User: The target is an HTH merR-type domain-containing protein from Thermotogae, possibly just one domain of it. What site does this nanobody face?

Target: MQTGRPVSVQPTKTIPGSFPLQNGFVDISEVARKAGFHCPFMVSRRVWEDVITPDDTARMYGQTESARLWDLMESFRNEALKGRVDKMSFALIVMSGQRRPKLVLLKSHLKEQTDGRRGIVITLPDEN

Starting nanobody: QVQLVESGGGVVQPGRSLRLSCAASGSISNLHFIGWYRQAPGKQRELVASITTSTGRINYADSVKGRFTISRDNSKNTMYLQMNSLKPEDTAVYYCYAITIRKSSSGDLSASHYWGQGTQVTVSS

A model of the two together, with the target as the first chain:
Amino acid sequence: MQTGRPVSVQPTKTIPGSFPLQNGFVDISEVARKAGFHCPFMVSRRVWEDVITPDDTARMYGQTESARLWDLMESFRNEALKGRVDKMSFALIVMSGQRRPKLVLLKSHLKEQTDGRRGIVITLPDEN
Amino acid sequence: QVQLVESGGGVVQPGRSLRLSCAASGSISNLHFIGWYRQAPGKQRELVASITTSTGRINYADSVKGRFTISRDNSKNTMYLQMNSLKPEDTAVYYCYAITIRKSSSGDLSASHYWGQGTQVTVSS
Repeated sequence: MQTGRPVSVQPTKTIPGSFPLQNGFVDISEVARKAGFHCPFMVSRRVWEDVITPDDTARMYGQTESARLWDLMESFRNEALKGRVDKMSFALIVMSGQRRPKLVLLKSHLKEQTDGRRGIVITLPDEN
Repeated sequence: QVQLVESGGGVVQPGRSLRLSCAASGSISNLHFIGWYRQAPGKQRELVASITTSTGRINYADSVKGRFTISRDNSKNTMYLQMNSLKPEDTAVYYCYAITIRKSSSGDLSASHYWGQGTQVTVSS
């Protein structure tokens, strides 16, 4: 199950053109398929910019967008295996080269897409 | 509550090896992160090696890659740091560190952070 996607690419240096941006959400479905998710998989623009995109220090310590996307999807999977997937909170541990790792709290929802299929949408706790 | 107890520190010559152990006890089913930090005299505490248990990802500081190996024995609730080819620059107090995350029935998340007491490693010629 896939959603066809994209609408427009925002002119921002933090979102590569290979990830379609639509209505404030970044479509990561193609990478998610490689991780075994056979549905639309979206992260909010805020999640991409604030969590997925490494800052300069984190890049110096080898962090990349793709590794962070993979960790997000694995953290989601491991929480989802505990039973509830339609609306849940989960945590992502982000290494940044700081003395302590950053703890990032995330929410997921199953939301109906424009094609009628349900997909996974990841947001920060303070997003509507 | 989680208790972390380190062991295995000592004084060794450069080029030798040590193995540190960190035994975890208490409410450990909610561990999401466990790792080793070190603090040399006059320096800030820094990450050495870690395991994000929720994803299985292992991370090493660049200064120890290829020389140190972190591992975990879940049957003993013990984390290890194998330190090979030790250098004087590795001299520090080594601390075990853990994060637990609990999820309430309403879905709210809360985190707790735990440190061990530290074990001294001294590498001297």

Model: The site spans a largely polar helix, strands bearing hydrophobic side chains, and an arginine-containing loop. All structures and outcomes here are computed, with no experiment behind them.

User: Binder Arg57, in CDR2, lies against target Asp71 and forms a salt bridge with it. Should I expect Arg57Leu to boost binding?

Model: No, expect a large decline. Leucine still touches Asp71 but cannot pair with its charge, which probably explains the loss.

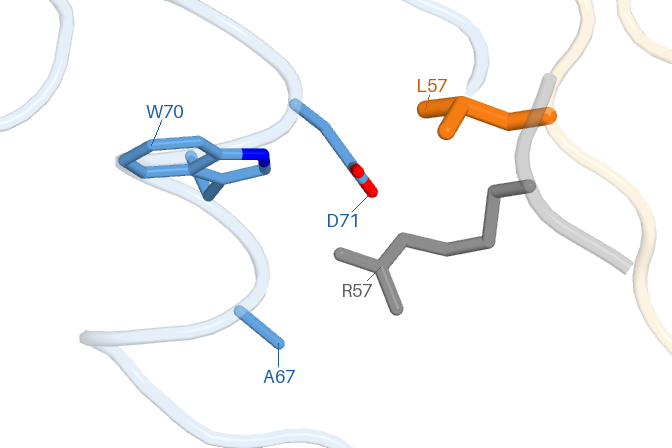
Arg57Leu, with the old side chain gray, the new one orange, and target Ala67, Trp70 and Asp71 blue. Dashes in these pictures mark polar contacts in a single prediction; a bond that most other predictions lack is treated as absent in the text.

User: Binder Thr55, also in CDR2, rests on target Asp71 and Glu74. Suppose Thr55Lys were present. Would this be a poorer binder?

Model: Yes, a far poorer one is predicted. No reliable pose emerges, so contacts cannot explain why.

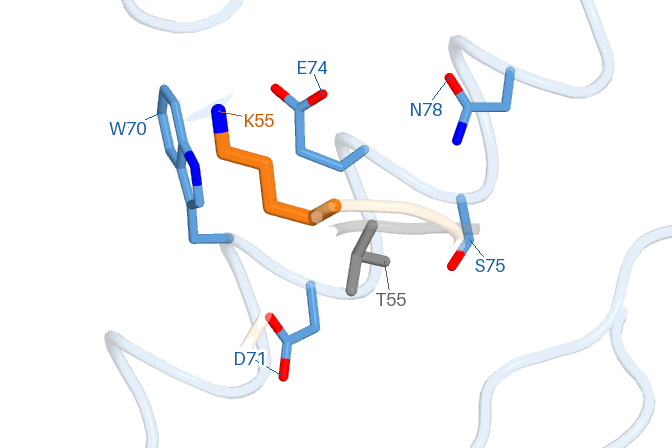
Thr55Lys beside target Trp70, Asp71, Glu74, Ser75 and Asn78.

User: Binder Phe33, in CDR1, sits against target Ile93, Met95 and Pro101. Is the Phe33Trp variant a weaker or stronger partner?

Model: Much weaker, by prediction. Tryptophan meets the same residues, so the cause is unclear; its larger ring may fit this hydrophobic patch poorly.

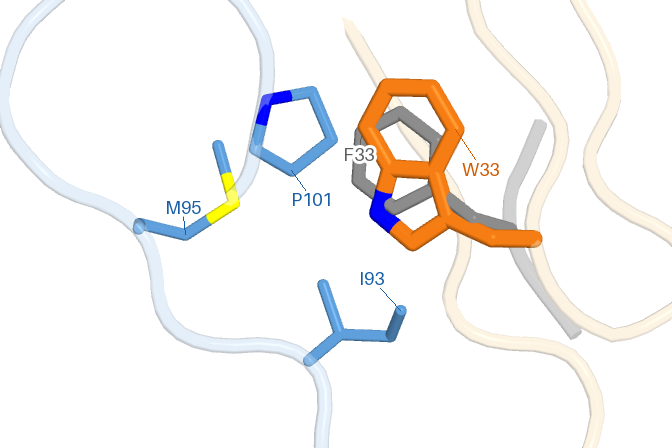
Phe33Trp with target Ile93, Met95 and Pro101.

User: Binder Ile101, in CDR3, touches target Leu103. Could you tell me if Ile101Val makes a weaker binder?

Model: Not weaker; predicted stronger, in fact. Valine contacts target Ala91, while binder His32 gains target Ile93 and binder Ala111 gains Leu103. The shorter side chain may let its neighbours settle against the strands. This design becomes the running best.

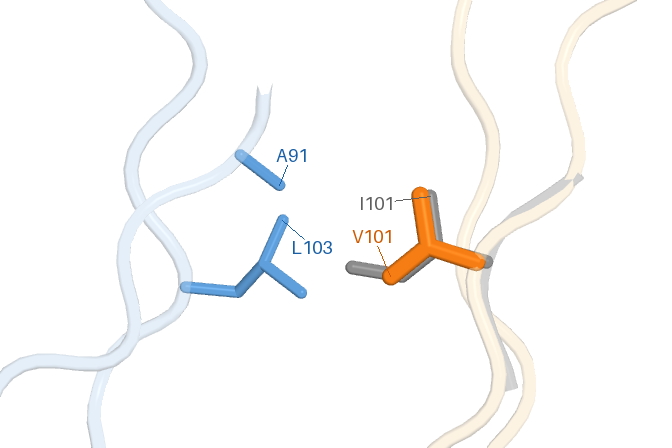
Ile101Val with target Ala91 and Leu103.

User: Binder Lys103, in CDR3, makes a salt bridge to target Glu79 and a hydrogen bond to target Ser89's backbone. How does Lys103Trp affect the thermodynamic favourability of binding?

Model: It goes down sharply in the prediction. Tryptophan hydrogen-bonds to Glu79 and leans on Ser89, but that apparently cannot replace the charge pair and backbone bond.

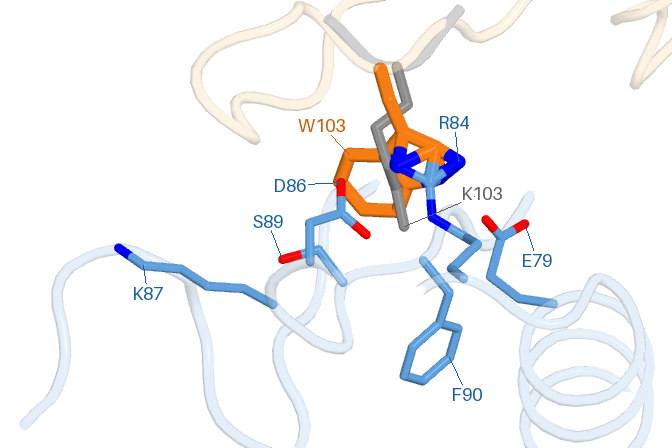
Lys103Trp among target Glu79, Arg84, Asp86, Lys87, Ser89 and Phe90.

User: With Val101 in place, binder Phe33 still touches target Ile93, Met95 and Pro101. Should I expect Phe33Trp to boost binding now?

Model: No, expect another large decline. Those contacts persist, but a backbone hydrogen bond between binder framework Leu47 and target Gln98 disappears. The extra bulk may disturb how the target loop sits.

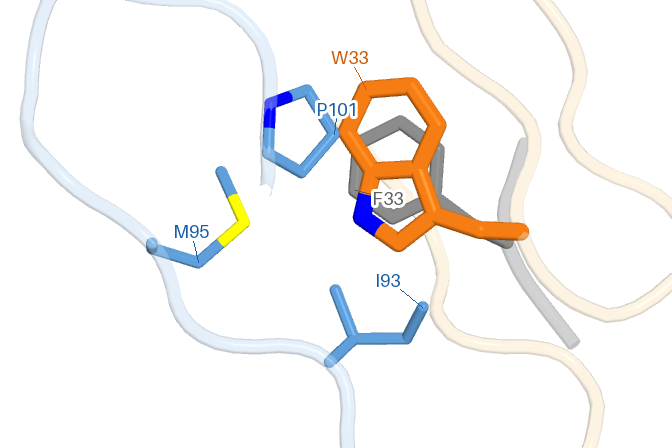
Phe33Trp in the Val101 design, with target Ile93, Met95 and Pro101.

User: Binder Tyr97, in CDR3, lies against target Arg100. Would Tyr97Leu make a poorer binder?

Model: Yes, a poorer one, as modelled. Leucine only grazes target Arg100 and Pro101, although binder Ile99 picks up Pro101 and binder Val101 reaches target Leu103. A broad aromatic ring probably supports the arginine better.

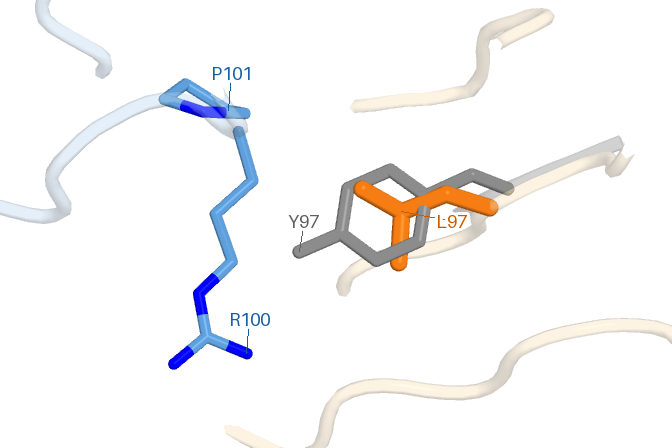
Tyr97Leu beside target Arg100 and Pro101.

User: Binder Ile99, in CDR3, just brushes target Ile93, Pro101 and Leu103. Is Ile99Phe a weaker or stronger partner?

Model: Far weaker, the prediction suggests. The ring may be too big for the space, but without a dependable pose that is a guess.

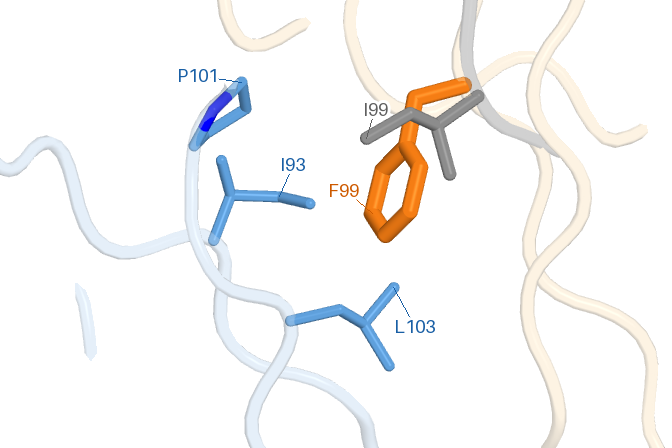
Ile99Phe laid onto the earlier design's pose, with target Ile93, Pro101 and Leu103.

User: Binder Thr52, in CDR2, contacts target Ile93. I wonder whether Thr52Leu weakens binding.

Model: Yes, predicted binding is weaker. Leucine keeps the Ile93 contact and adds none. The contacts leave the decline unexplained, though compact threonine may simply fit better.

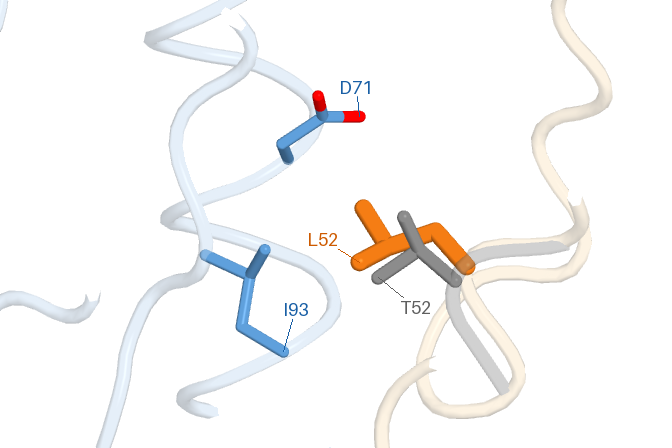
Thr52Leu with target Asp71 and Ile93.

User: Binder His113, in CDR3, scarcely reaches target Arg100. How does His113Asp affect the favourability of binding?

Model: It is essentially unaffected in the prediction. Aspartate forms a salt bridge with Arg100, while binder His32 loses target Ile93. That loss, or the cost of stripping water from the charges, may cancel the gain. The swap is not kept.

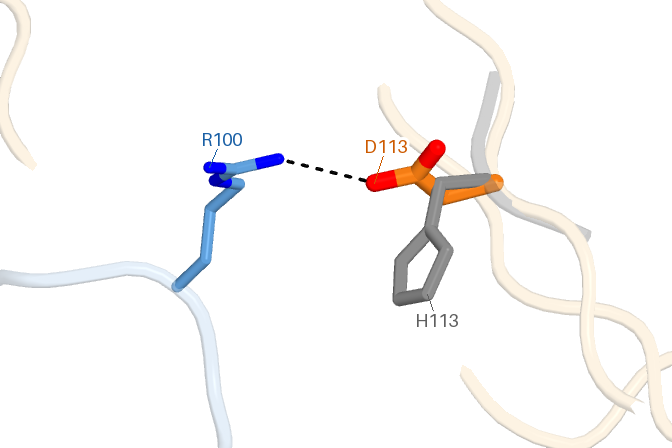
His113Asp beside target Arg100.

User: Binder Ser54, in CDR2, hydrogen-bonds through its backbone to target Asn78. Should I expect Ser54His to boost binding?

Model: No, expect a decline. Histidine keeps the bond and presses against target Ser75 and Asn78, but binder His32 loses target Ile93. Added bulk at the helix may compromise the fit nearby.

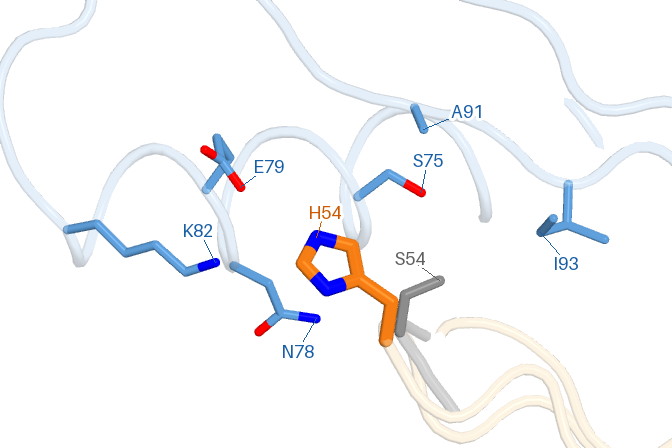
Ser54His among target Ser75, Asn78, Glu79, Lys82, Ala91 and Ile93.

User: Binder Lys103 pairs with target Glu79 and bonds to target Ser89's backbone. Suppose Lys103Arg were present. Would the binder be poorer?

Model: No, it is predicted to be about as good. Arginine preserves both interactions, suggesting that a long, positive hydrogen-bond donor is what matters. The running best retains lysine.

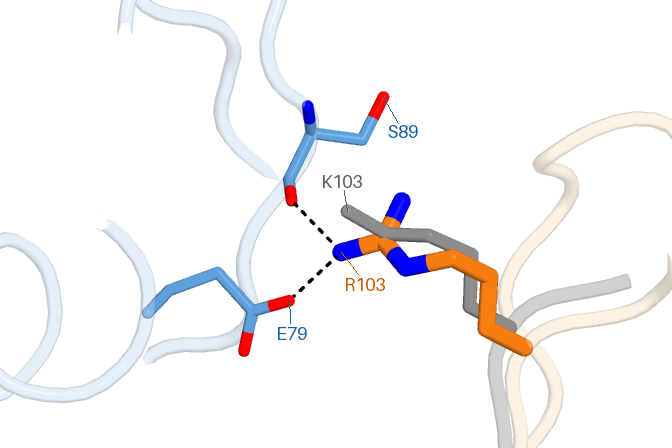
Lys103Arg with target Glu79 and Ser89.

User: Back at binder Ser54, with its backbone bond to target Asn78, is Ser54Leu a weaker or stronger partner?

Model: Weaker, as computed. The bond survives and nothing is added. Since histidine also falls short, the position may prefer a small side chain.

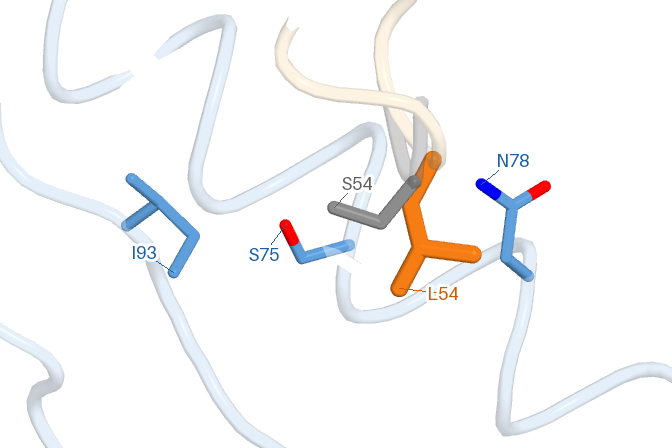
Ser54Leu with target Ser75, Asn78 and Ile93.

User: In the running best, binder Thr55 touches target Asp71, Glu74 and Ser75. Could you tell me if Thr55Arg makes a weaker binder?

Model: Yes, a much weaker one is predicted. Arginine lies against Glu74 and forms a salt bridge, but nears the like charge of target Arg77. Binder Ser54 loses its bond to target Asn78, and binder Tyr37 and Thr52 lose packing against target Arg99 and Ile93, respectively. Taken with lysine, this suggests that long, positive side chains fit badly here despite the nearby acids.

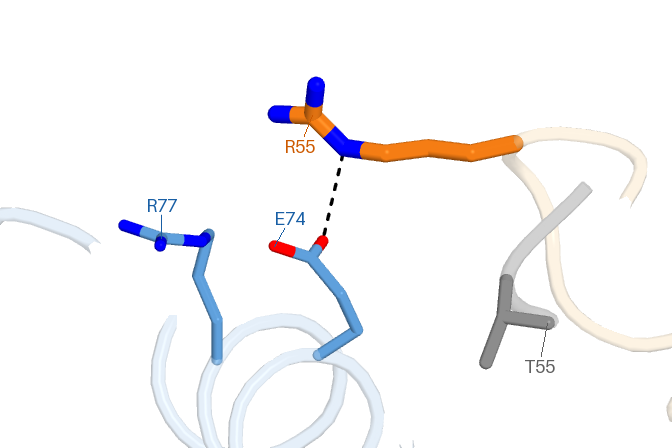
Thr55Arg with target Glu74 and Arg77, the old binder laid onto the new pose.

User: Binder Leu109, in CDR3, nestles against target Ser89, Phe90, Ala91 and Leu105. What does Leu109Ser do to the favourability of binding?

Model: It is predicted to drop steeply. Serine retains only Leu105, and is probably too small and polar to cover this mostly hydrophobic surface.

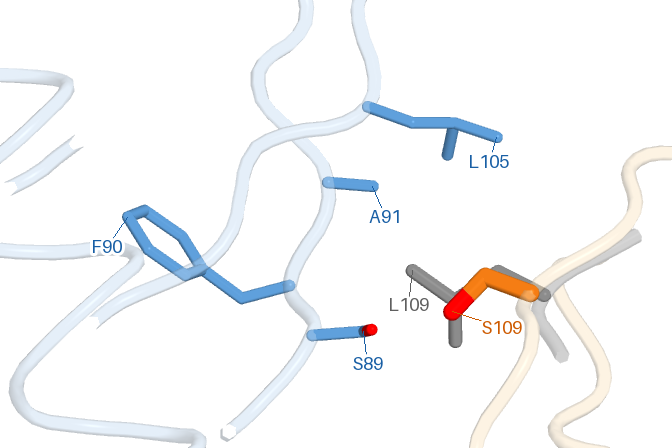
Leu109Ser with target Ser89, Phe90, Ala91 and Leu105.

User: Should I expect Leu109Gly, replacing the same binder leucine on those target strands, to boost binding?

Model: No, expect a decline, though a milder one than with serine. Glycine hardly reaches target Leu105. Lost hydrophobic packing probably hurts both designs; the contacts do not explain why glycine costs less.

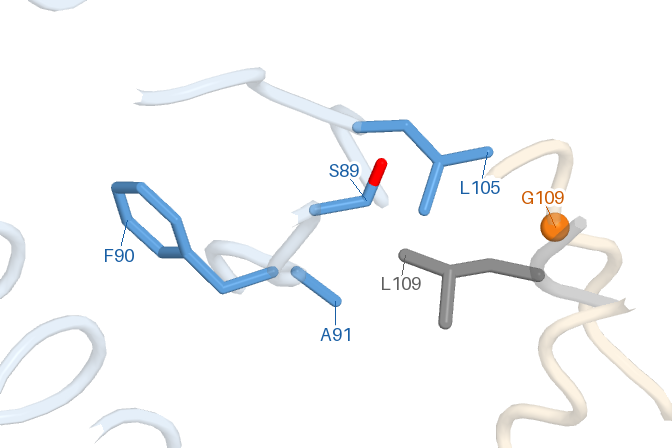
Leu109Gly with target Ser89, Phe90, Ala91 and Leu105.

User: Suppose Phe33Met replaced the binder ring resting on target Ile93, Met95 and Pro101. Would the binder be poorer?

Model: Yes, far poorer in the prediction. Methionine keeps Met95 and Pro101 but loses Ile93, and the pose shifts. Binder Glu46 now touches and hydrogen-bonds to target Tyr61, binder Leu47 trades target Gln98 for a backbone bond with target Gly97, and binder Tyr37 loses its packing against target Arg99. Given the tryptophan results, phenylalanine's particular size and shape seem to matter.

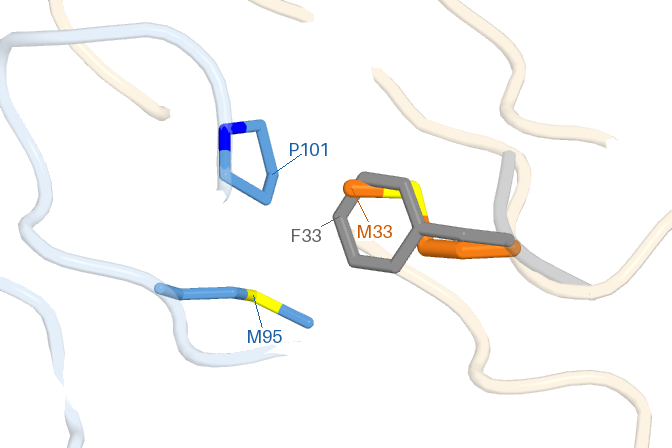
Phe33Met with target Met95 and Pro101, the old binder laid onto the new pose.

User: Binder Ala111, in CDR3, contacts target Leu103. Is Ala111Gly a weaker or stronger partner?

Model: Stronger, the prediction suggests. Glycine only skims Leu103, but binder Val101 now meets that leucine and binder Ile99 settles on target Ile93. Removing the methyl group may give CDR3 room or flexibility to seat better. This swap is kept.

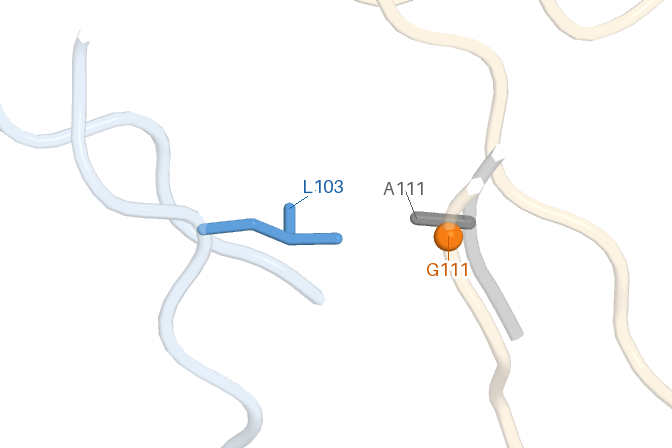
Ala111Gly beside target Leu103.

User: Which design is best overall?

Model: Ile101Val/Ala111Gly, which is predicted to be far better than the start and has a confidently modelled interface.

Final nanobody: QVQLVESGGGVVQPGRSLRLSCAASGSISNLHFIGWYRQAPGKQRELVASITTSTGRINYADSVKGRFTISRDNSKNTMYLQMNSLKPEDTAVYYCYAITVRKSSSGDLSGSHYWGQGTQVTVSS

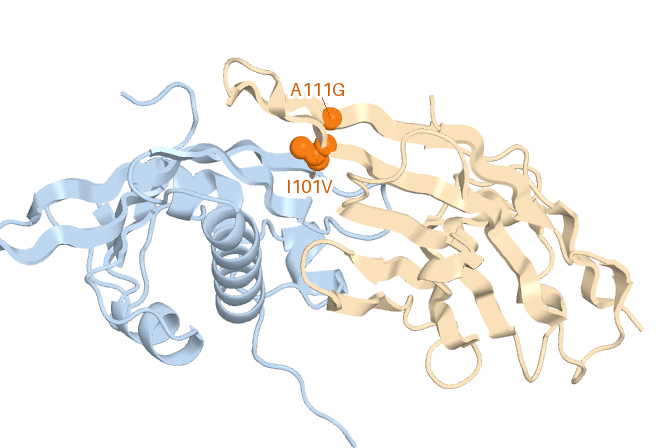
The final complex, with the target pale blue, the binder pale orange and the Ile101Val/Ala111Gly changes as orange spheres.

User: What does this target want from a binder?

Model: The predictions favour closely fitted hydrophobic side chains: binder Phe33 on target Ile93, Met95 and Pro101, and binder Leu109 on target Ser89, Phe90 and Leu105. In CDR3 they favour the smaller Val101 and Gly111, apparently helping binder Ile99 and Val101 lie against the strands, and aromatic Tyr97 against target Arg100.

Along the helix, they favour positive side chains at binder position 57 (arginine, for target Asp71) and 103 (lysine or arginine, for target Glu79), with compact, polar Thr52, Ser54 and Thr55 in CDR2. The binder's framework Tyr37, Leu47 and Trp115 contact the target loop, though no swap tests them.

The predictions argue against removing those charges, shrinking binder Leu109, replacing binder Phe33 with tryptophan or methionine, or adding bulk at binder positions 52, 54, 55 and 99. A new salt bridge alone does not ensure a predicted gain; here both gains come from trimming a side chain, with neighbours picking up contacts.